# Substitutions in a nanobody designed against a glutaredoxin domain-containing protein

The target, a glutaredoxin domain-containing protein: MKKLVKFEQPGCTPCAMVSNYLKEELNVPHESVDVTVHPEFAAHYELASVPTVLLLEVAKQEDVIGEELGRSIKFNPEELDELVEKLRS

The starting nanobody, numbered sequentially along its chain: QLQLQESGPGLVKPSETLSLTCTVSGGSITGDDYYWSWIRQPPGKGLEWIGHIDDRRGTKYNPSLENRVTISVDTSKNQFSLKLSSVTAADTAVYYCARIIISRETYRIHYYRGQGTLVTVSS

In silico complex, binder last:
């Protein structure tokens, strides 16, 4: 199953902008993960910054480890649009 | 400048313990907001996080490996180590040590990785 996961940290304004765009413009759910609580995902996915949104193929809905199908870095509406198109395809 | 170097046996027999050491030079292993990490890449597969130890000696391990993994630090030698017990052929991989820094001020994540060392599990 496919899911969107946004990696973030506390007090990150562009992280909030991504969540607002996904909710208000694209009307899709996503999971948010705080990298300061879960630095293991930064290593696993080689994350370079927050926000980073991954489109994942996972075995269970609660999983955060899965196959990366695409990513969007920083607040980037064009990349987010592309990820959601892949999610719905 | 910071360098991380993996060392240890390249060949380990099934059921034995894989033991690797990461030597840190050009920087101190002590410091705030550092996650000293072990990561591996099996042949033809993606990276798998094994675990880390942070600047307060807290450990966190990949749940799929946690029963077999120990990560420790030796500050006097500026080193940290991995032990993975009861290995099988599935544990054959390139093993990397790494330092992860998460910046609250810039939203950047800095990932400094060693060159990697191949460990083969074979009879």

All structures and outcomes described here came from computation, and none was measured in the laboratory.

## Round 1: Y35E and S103Y

The starting design served as the first template. Its Y35, in CDR1, rested against target P39, while S103, in CDR3, made a backbone hydrogen bond to target Q9. With Y35E and S103Y, predicted binding weakened relative to the template.

The variant could not be placed reliably on the target. Glutamate probably made a poor partner for the nonpolar proline ring, although the bulk added at position 103 may also have mattered.

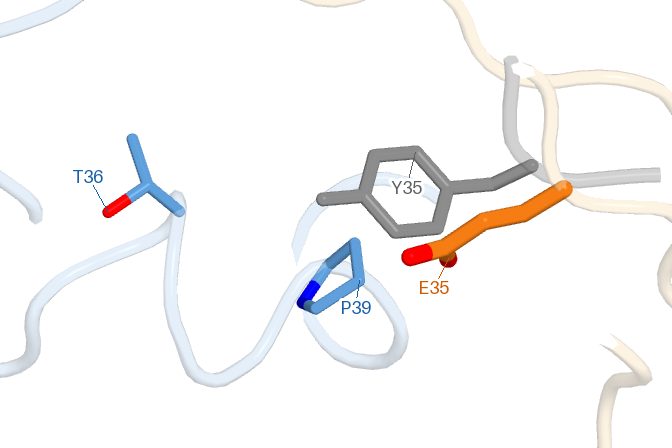
Y35E beside target T36 and P39, with the old side chain gray, the new one orange and target residues blue. Each close-up shows one of several predicted models, with close polar atoms joined by dashes; only those that persist from model to model count as bonds in the text.

## Round 2: I109Q

I109, in CDR3, lay among target V35, A42, L47, A48 and S49, its backbone hydrogen-bonded to that of A48. Against the template, the I109Q variant was predicted to be much the weaker binder.

No dependable binding geometry emerged. Glutamine would have brought an amide into largely hydrophobic surroundings, where the cost of shedding water was presumably not repaid.

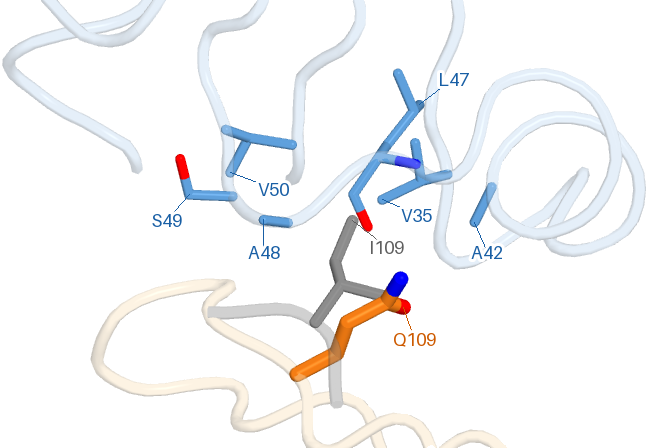
I109Q overlaid on the template's pose, among target V35, A42, L47 and A48.

## Round 3: I102K

I102, also in CDR3, covered target V35, T36 and P39. The computed effect of I102K on binding ran steeply downward.

The arrangement of the complex became uncertain. These target residues offer methyl groups and a proline ring, but no negative charge, so lysine probably lost the close nonpolar fit without gaining a partner.

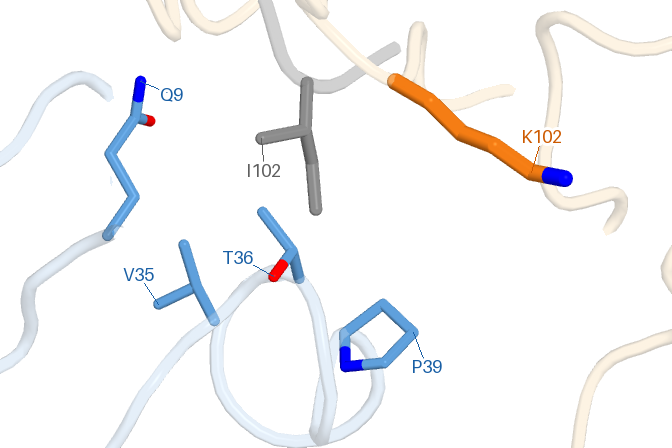
I102K overlaid on the template's pose, beside target V35, T36 and P39.

## Round 4: Y35F

This substitution removed the hydroxyl from the CDR1 tyrosine lying against target P39. With Y35F applied, binding was expected to strengthen, and the variant became the template.

F35 kept the proline contact, so the contacts alone did not explain the gain. Plausibly the ring did the useful packing, and the hydroxyl had been a polar group with little to do.

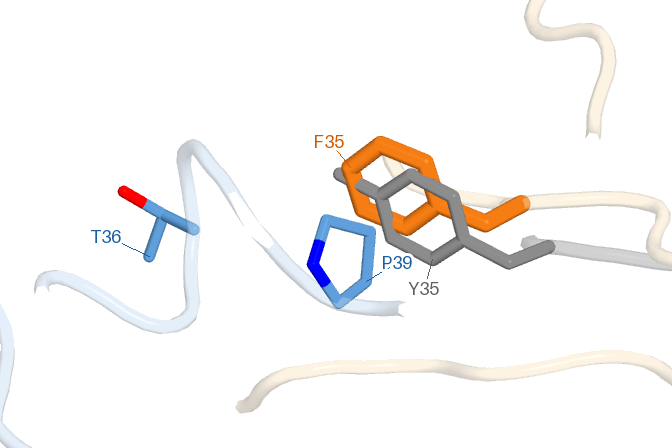
Y35F beside target T36 and P39.

## Round 5: Y107D and I109A

Y107, in CDR3, lay against target Q9, C12, P14 and V50, with hydrogen bonds to the backbones of G11 and V50. Binder I109 met target A42 and L47 through S49. Introducing Y107D and I109A gave far looser predicted binding.

No reliable complex was obtained. Both substitutions stripped away nonpolar surface, which may also have unsettled the backbone pairing between loop and target. Their separate costs were not resolved.

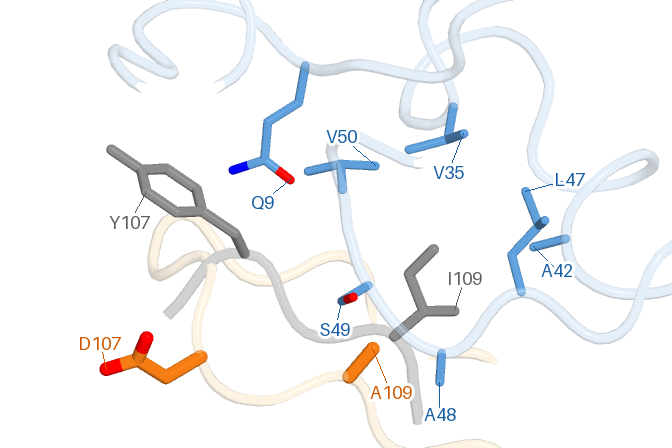
Y107D and I109A overlaid on the template's pose, near target Q9, A42, L47 and V50.

## Round 6: E105R

E105R reversed the charge of a CDR3 residue that had no lasting contact with the target. Modelled binding fell below that of the template.

R105 found no partner either, and framework I39 lost its contact with target A43. An indirect effect on the loop or the binding angle was possible, but the local contacts offered no explanation.

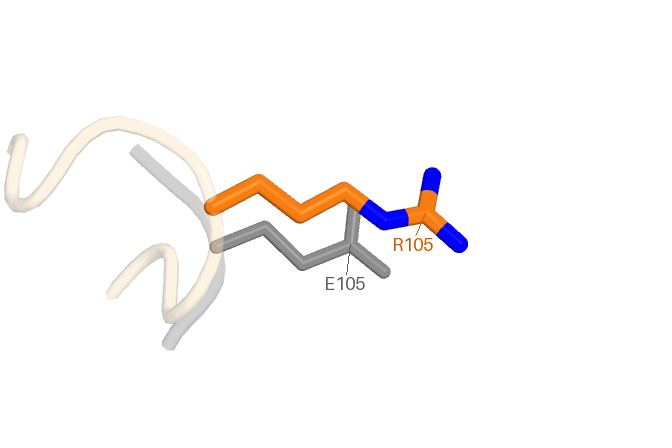
E105R, with no target residue near enough to be drawn.

## Round 7: K60E

K60, in CDR2, formed a salt bridge with target E40 and hydrogen bonds to target H38 and the V37 backbone. Compared with the template, K60E was predicted to be the weaker binder.

E60 held none of these interactions, probably because a carboxylate cannot replace lysine as a hydrogen-bond donor and would repel target E40. Binder R57 gained a hydrogen bond to the target's T36 backbone, but binder I39 and R104 parted from target A43 and Q9, respectively.

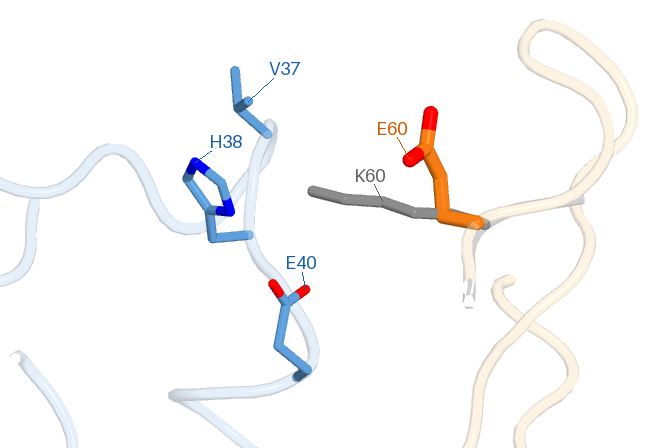
K60E beside target V37, H38 and E40.

## Round 8: I102V and R104Q

In CDR3, I102 touched target V35, T36 and P39, and R104 hydrogen-bonded through its backbone to target Q9. For I102V with R104Q, the predicted direction of binding was downward.

Q104 preserved the backbone bond, while V102 still met target V35 and T36 but no longer reached P39. The shorter side chain was a plausible cause, though the loss of the arginine's charge could not be excluded.

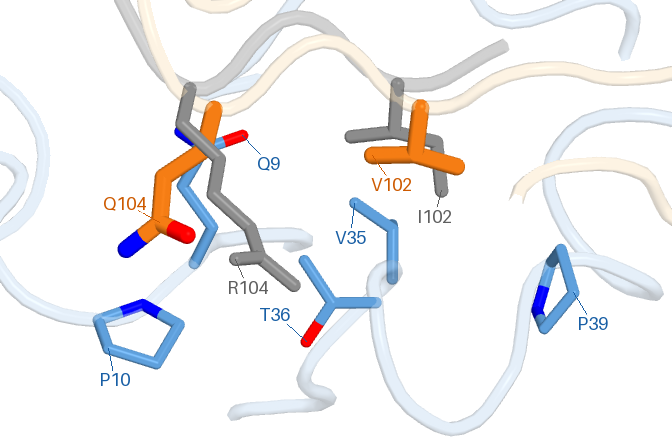
I102V and R104Q near target Q9, V35, T36 and P39.

## Round 9: F35L and S103R

Binder F35 leaned on target P39, and the backbone of binder S103 bonded to target Q9. Under F35L and S103R, binding was expected to persist about unchanged, and the template was retained.

L35 still met the proline, whereas R103 only grazed Q9. Binder H52 and Y111 lost contact with target P39 and A43, respectively. Position 35 apparently accepted an aliphatic side chain, unless the substitutions had offsetting effects.

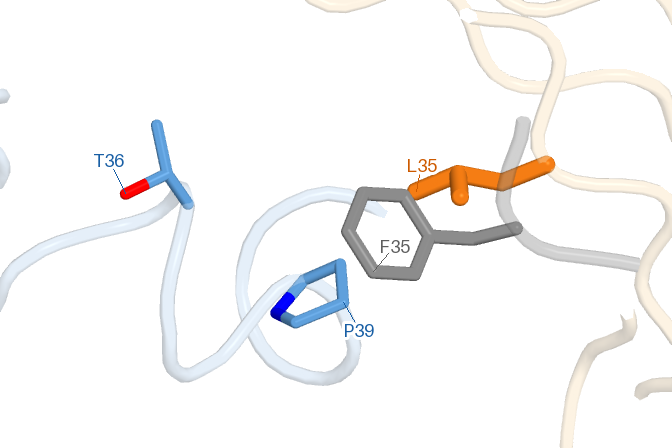
F35L beside target T36 and P39.

## Round 10: R108L and I109D

R108, in CDR3, only brushed target A48 and S49, while its neighbour I109 sat against those residues and target A42 and L47. Introducing R108L and I109D loosened modelled binding greatly.

The variant had no well-defined position on the target. Burying aspartate in a nonpolar site was the likely difficulty, in keeping with I109Q, but the leucine's share was unknown.

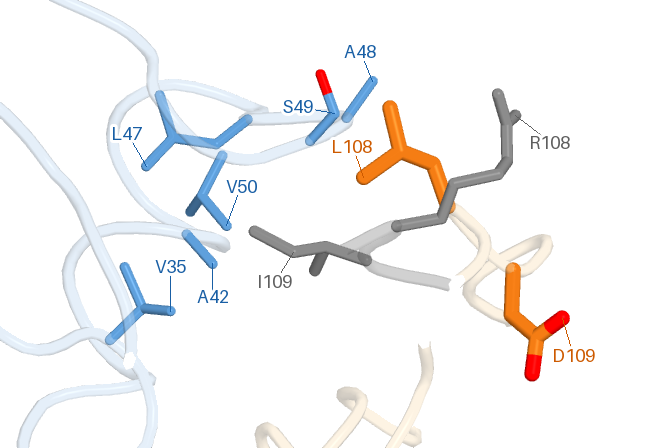
R108L and I109D overlaid on the template's pose, near target A42, L47, A48 and S49.

## Round 11: R56S

R56, in CDR2, had no persistent partner on the target. With R56S, predicted binding was essentially level with the template, which was kept.

S56 was equally unengaged, suggesting that the interface made little use of size or charge here.

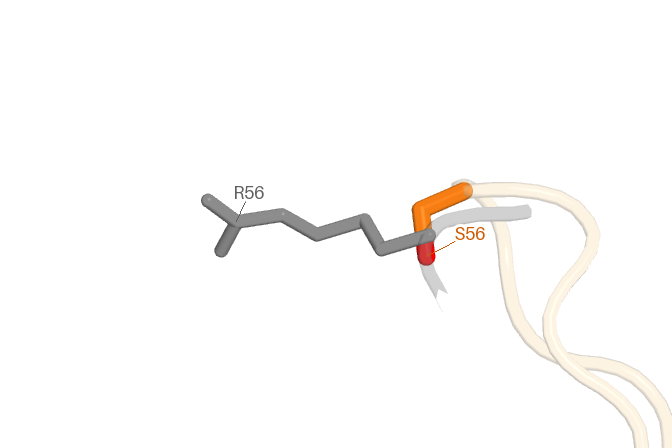
R56S, with no target residue within drawing range.

## Round 12: I102L and Y107I

Binder I102 lay over target V35, T36 and P39, while binder Y107 spanned target Q9, C12, P14 and V50. The variant carrying I102L and Y107I was computed to be a far weaker binder than the template.

Its contacts could not be assigned with confidence. Both replacements were hydrophobic, so shape probably mattered as well: leucine branches differently from isoleucine, and isoleucine lacks tyrosine's flat ring and hydroxyl.

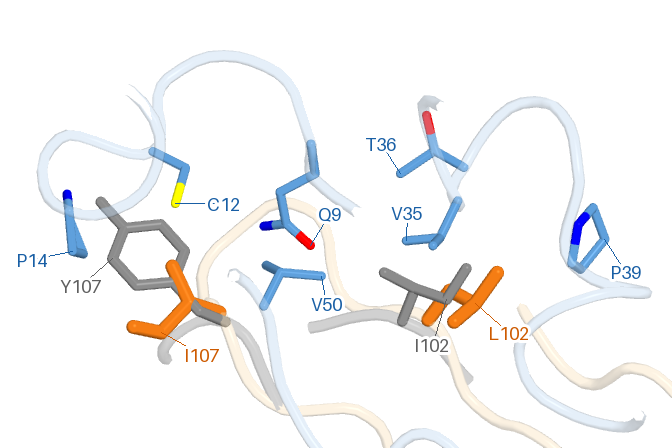
I102L and Y107I near target C12, P14, V35, P39 and V50.

## Round 13: T106N

T106, in CDR3, made no sustained contact with the target. T106N moved predicted binding in neither direction appreciably and was not carried forward.

N106 also stayed free. Binder R108 came near the like-charged target K74, and binder R104 lost its backbone bond to target Q9, both apparently at little net cost.

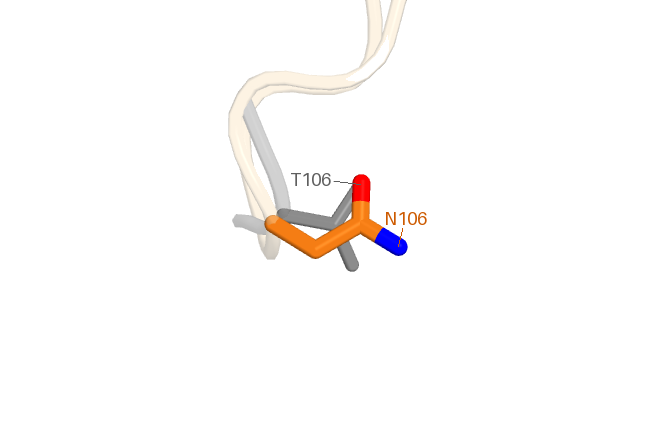
T106N, with no target residue close enough to show.

## Round 14: T106D

The same unengaged threonine was next replaced by an acid. With T106D applied, binding was expected to hold about steady, and the template stayed.

D106 found no regular partner. Binder W49 gained contact with target A43, and binder Y111 packed against and hydrogen-bonded to target A42, while binder R104 released target Q9. Position 106 seemed tolerant of small polar residues, charged or neutral.

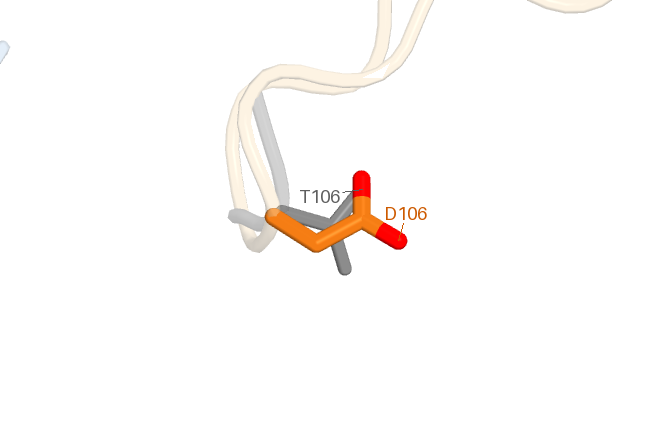
T106D, with no target residue near enough to appear.

## Round 15: R108V and I109H

Binder R108 skimmed target A48 and S49, and binder I109 nestled between target A42 and the L47 to S49 stretch. Introducing R108V and I109H gave much looser predicted binding.

No trustworthy bound arrangement was found. Histidine's flat, polar ring probably fitted poorly where a branched hydrocarbon had sat, although the valine may have contributed.

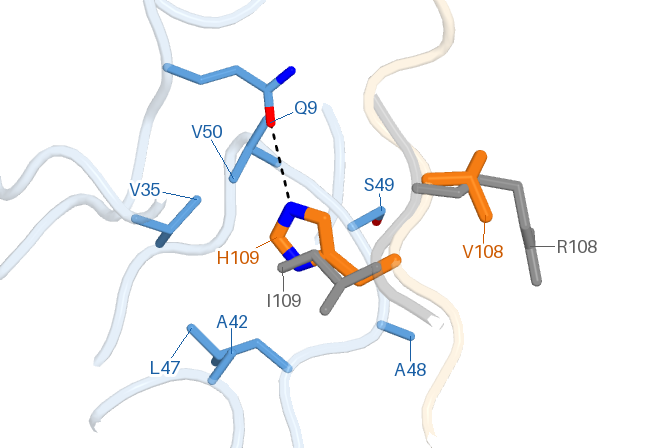
R108V and I109H near target A42, L47, A48 and S49.

## Round 16: Y107H and I109T

Binder Y107 and I109 paired their backbones with target V50 and A48, respectively, and packed their side chains alongside. With Y107H and I109T, modelled binding dropped far below that of the template.

The binding mode was left undetermined. Histidine retained a ring and threonine a branch, but each was smaller and more polar than the residue it replaced, so a rough likeness of shape seemed insufficient.

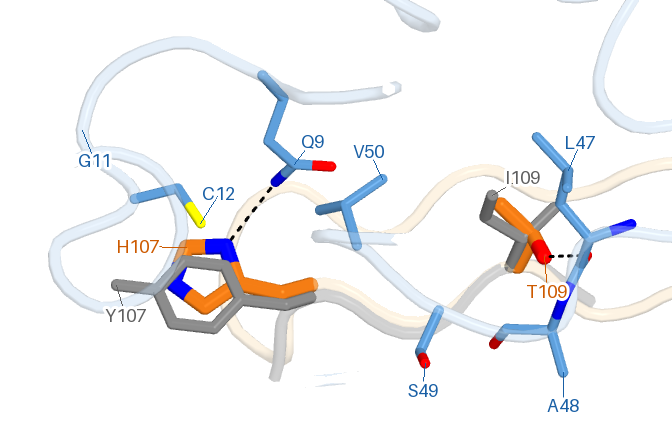
Y107H and I109T near target G11, C12, A48 and V50.

## Round 17: Y111P

Y111, late in CDR3, rested on target A43. Relative to the template, Y111P was predicted to be the weaker binder.

P111 kept no lasting hold on the target, though binder K60 added packing against target E40. Losing the aromatic ring probably cost contact area, and proline may also have constrained the loop's backbone unfavourably.

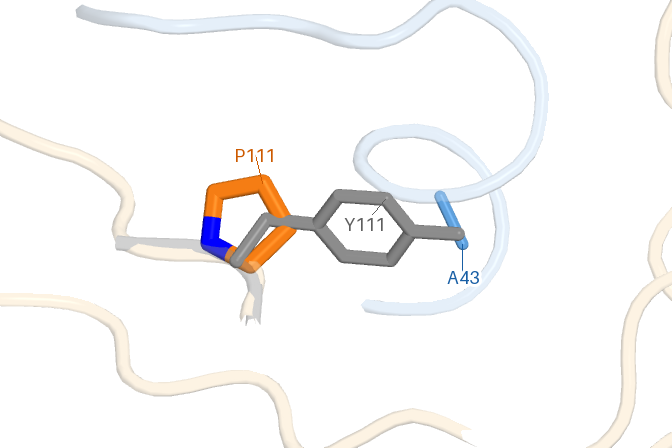
Y111P beside target A43.

## Round 18: W36E and R108G

W36, in CDR1, had no regular target contact, and R108, in CDR3, touched target A48 and S49 only lightly. With W36E and R108G, predicted binding moved sharply upward, and the variant became the template.

E36 remained unengaged and G108 marginal, but contacts shifted elsewhere. Binder F35 reached target T36, binder R57 hydrogen-bonded to that residue's backbone, and binder I100 met target P39. Binder I39, L47 and R104 gave up their contacts with target A43, H44 and Q9, respectively.

The loops may have settled differently, through glycine's flexibility, the removal of bulky side chains or the change in charge. Neither substitution was tried alone, so the credit belonged to the pair.

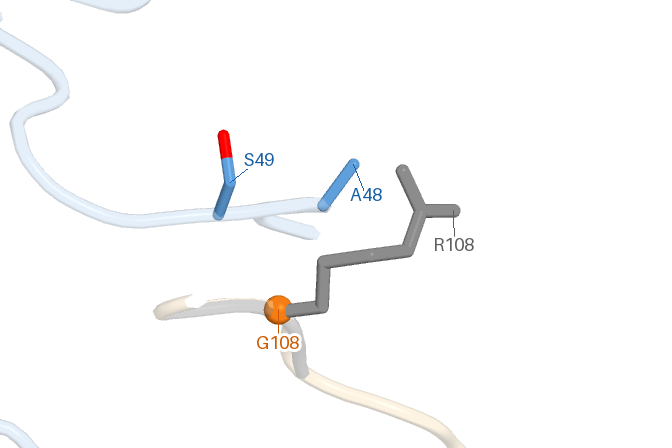
R108G beside target A48 and S49.

## Round 19: I109K and Y111M

In the new template, I109 touched target V35 and L47 through S49. Binder Y111 lay against target A42, A43 and L47, hydrogen-bonding to the A42 and L47 backbones. Introducing I109K and Y111M was predicted to loosen binding severely.

The variant could not be positioned with any certainty. Lysine presumably placed a charge in nonpolar surroundings, while methionine lacked the tyrosine's ring and hydroxyl.

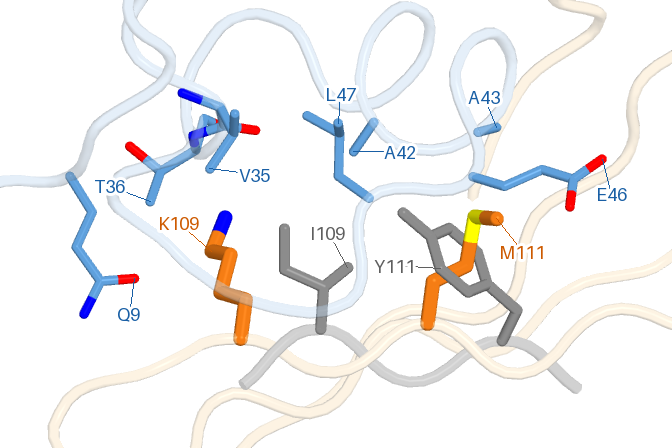
I109K and Y111M near target V35, A42, A43 and L47.

## The final design: Y35F, W36E and R108G

The best design overall came from round 18. It had a confidently modelled interface and was predicted to bind far better than the starting nanobody.

Its sequence: QLQLQESGPGLVKPSETLSLTCTVSGGSITGDDYFESWIRQPPGKGLEWIGHIDDRRGTKYNPSLENRVTISVDTSKNQFSLKLSSVTAADTAVYYCARIIISRETYGIHYYRGQGTLVTVSS

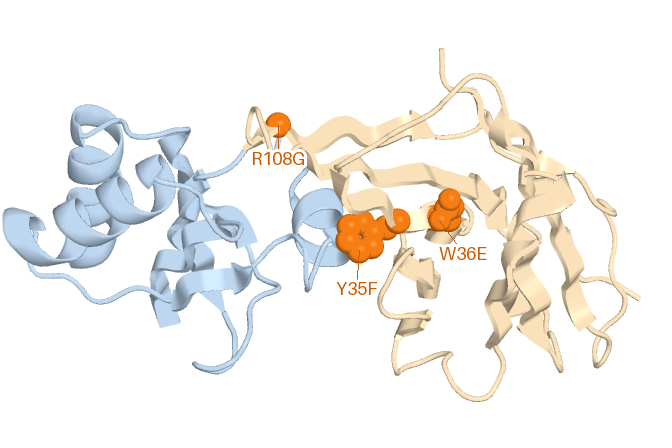
The whole final complex, with the target pale blue, the binder pale orange and the side chains that differ from the start as orange spheres.

## What the target wanted from a binder

The predictions favoured a CDR3 that paired its backbone with target A48 and V50 and surrounded those bonds with well-fitted side chains: isoleucine at 102 and 109, and tyrosine at 107 and 111. Single substitutions supported I102, I109 and Y111, whereas Y107 was only changed alongside another residue. Outside CDR3, they favoured a nonpolar residue such as phenylalanine at 35, against target P39, and lysine at 60, opposite target E40.

They disfavoured polar or charged residues at 109, lysine at 102, proline at 111 and charge reversal at 60 or 105. Even conservative changes at 102 appeared only in variants predicted to be weaker. Positions 56 and 106 tolerated the changes tried, and the large predicted gain came from combining glutamate at 36 with glycine at 108, positions that scarcely met the target, while the main packing side chains were left in place.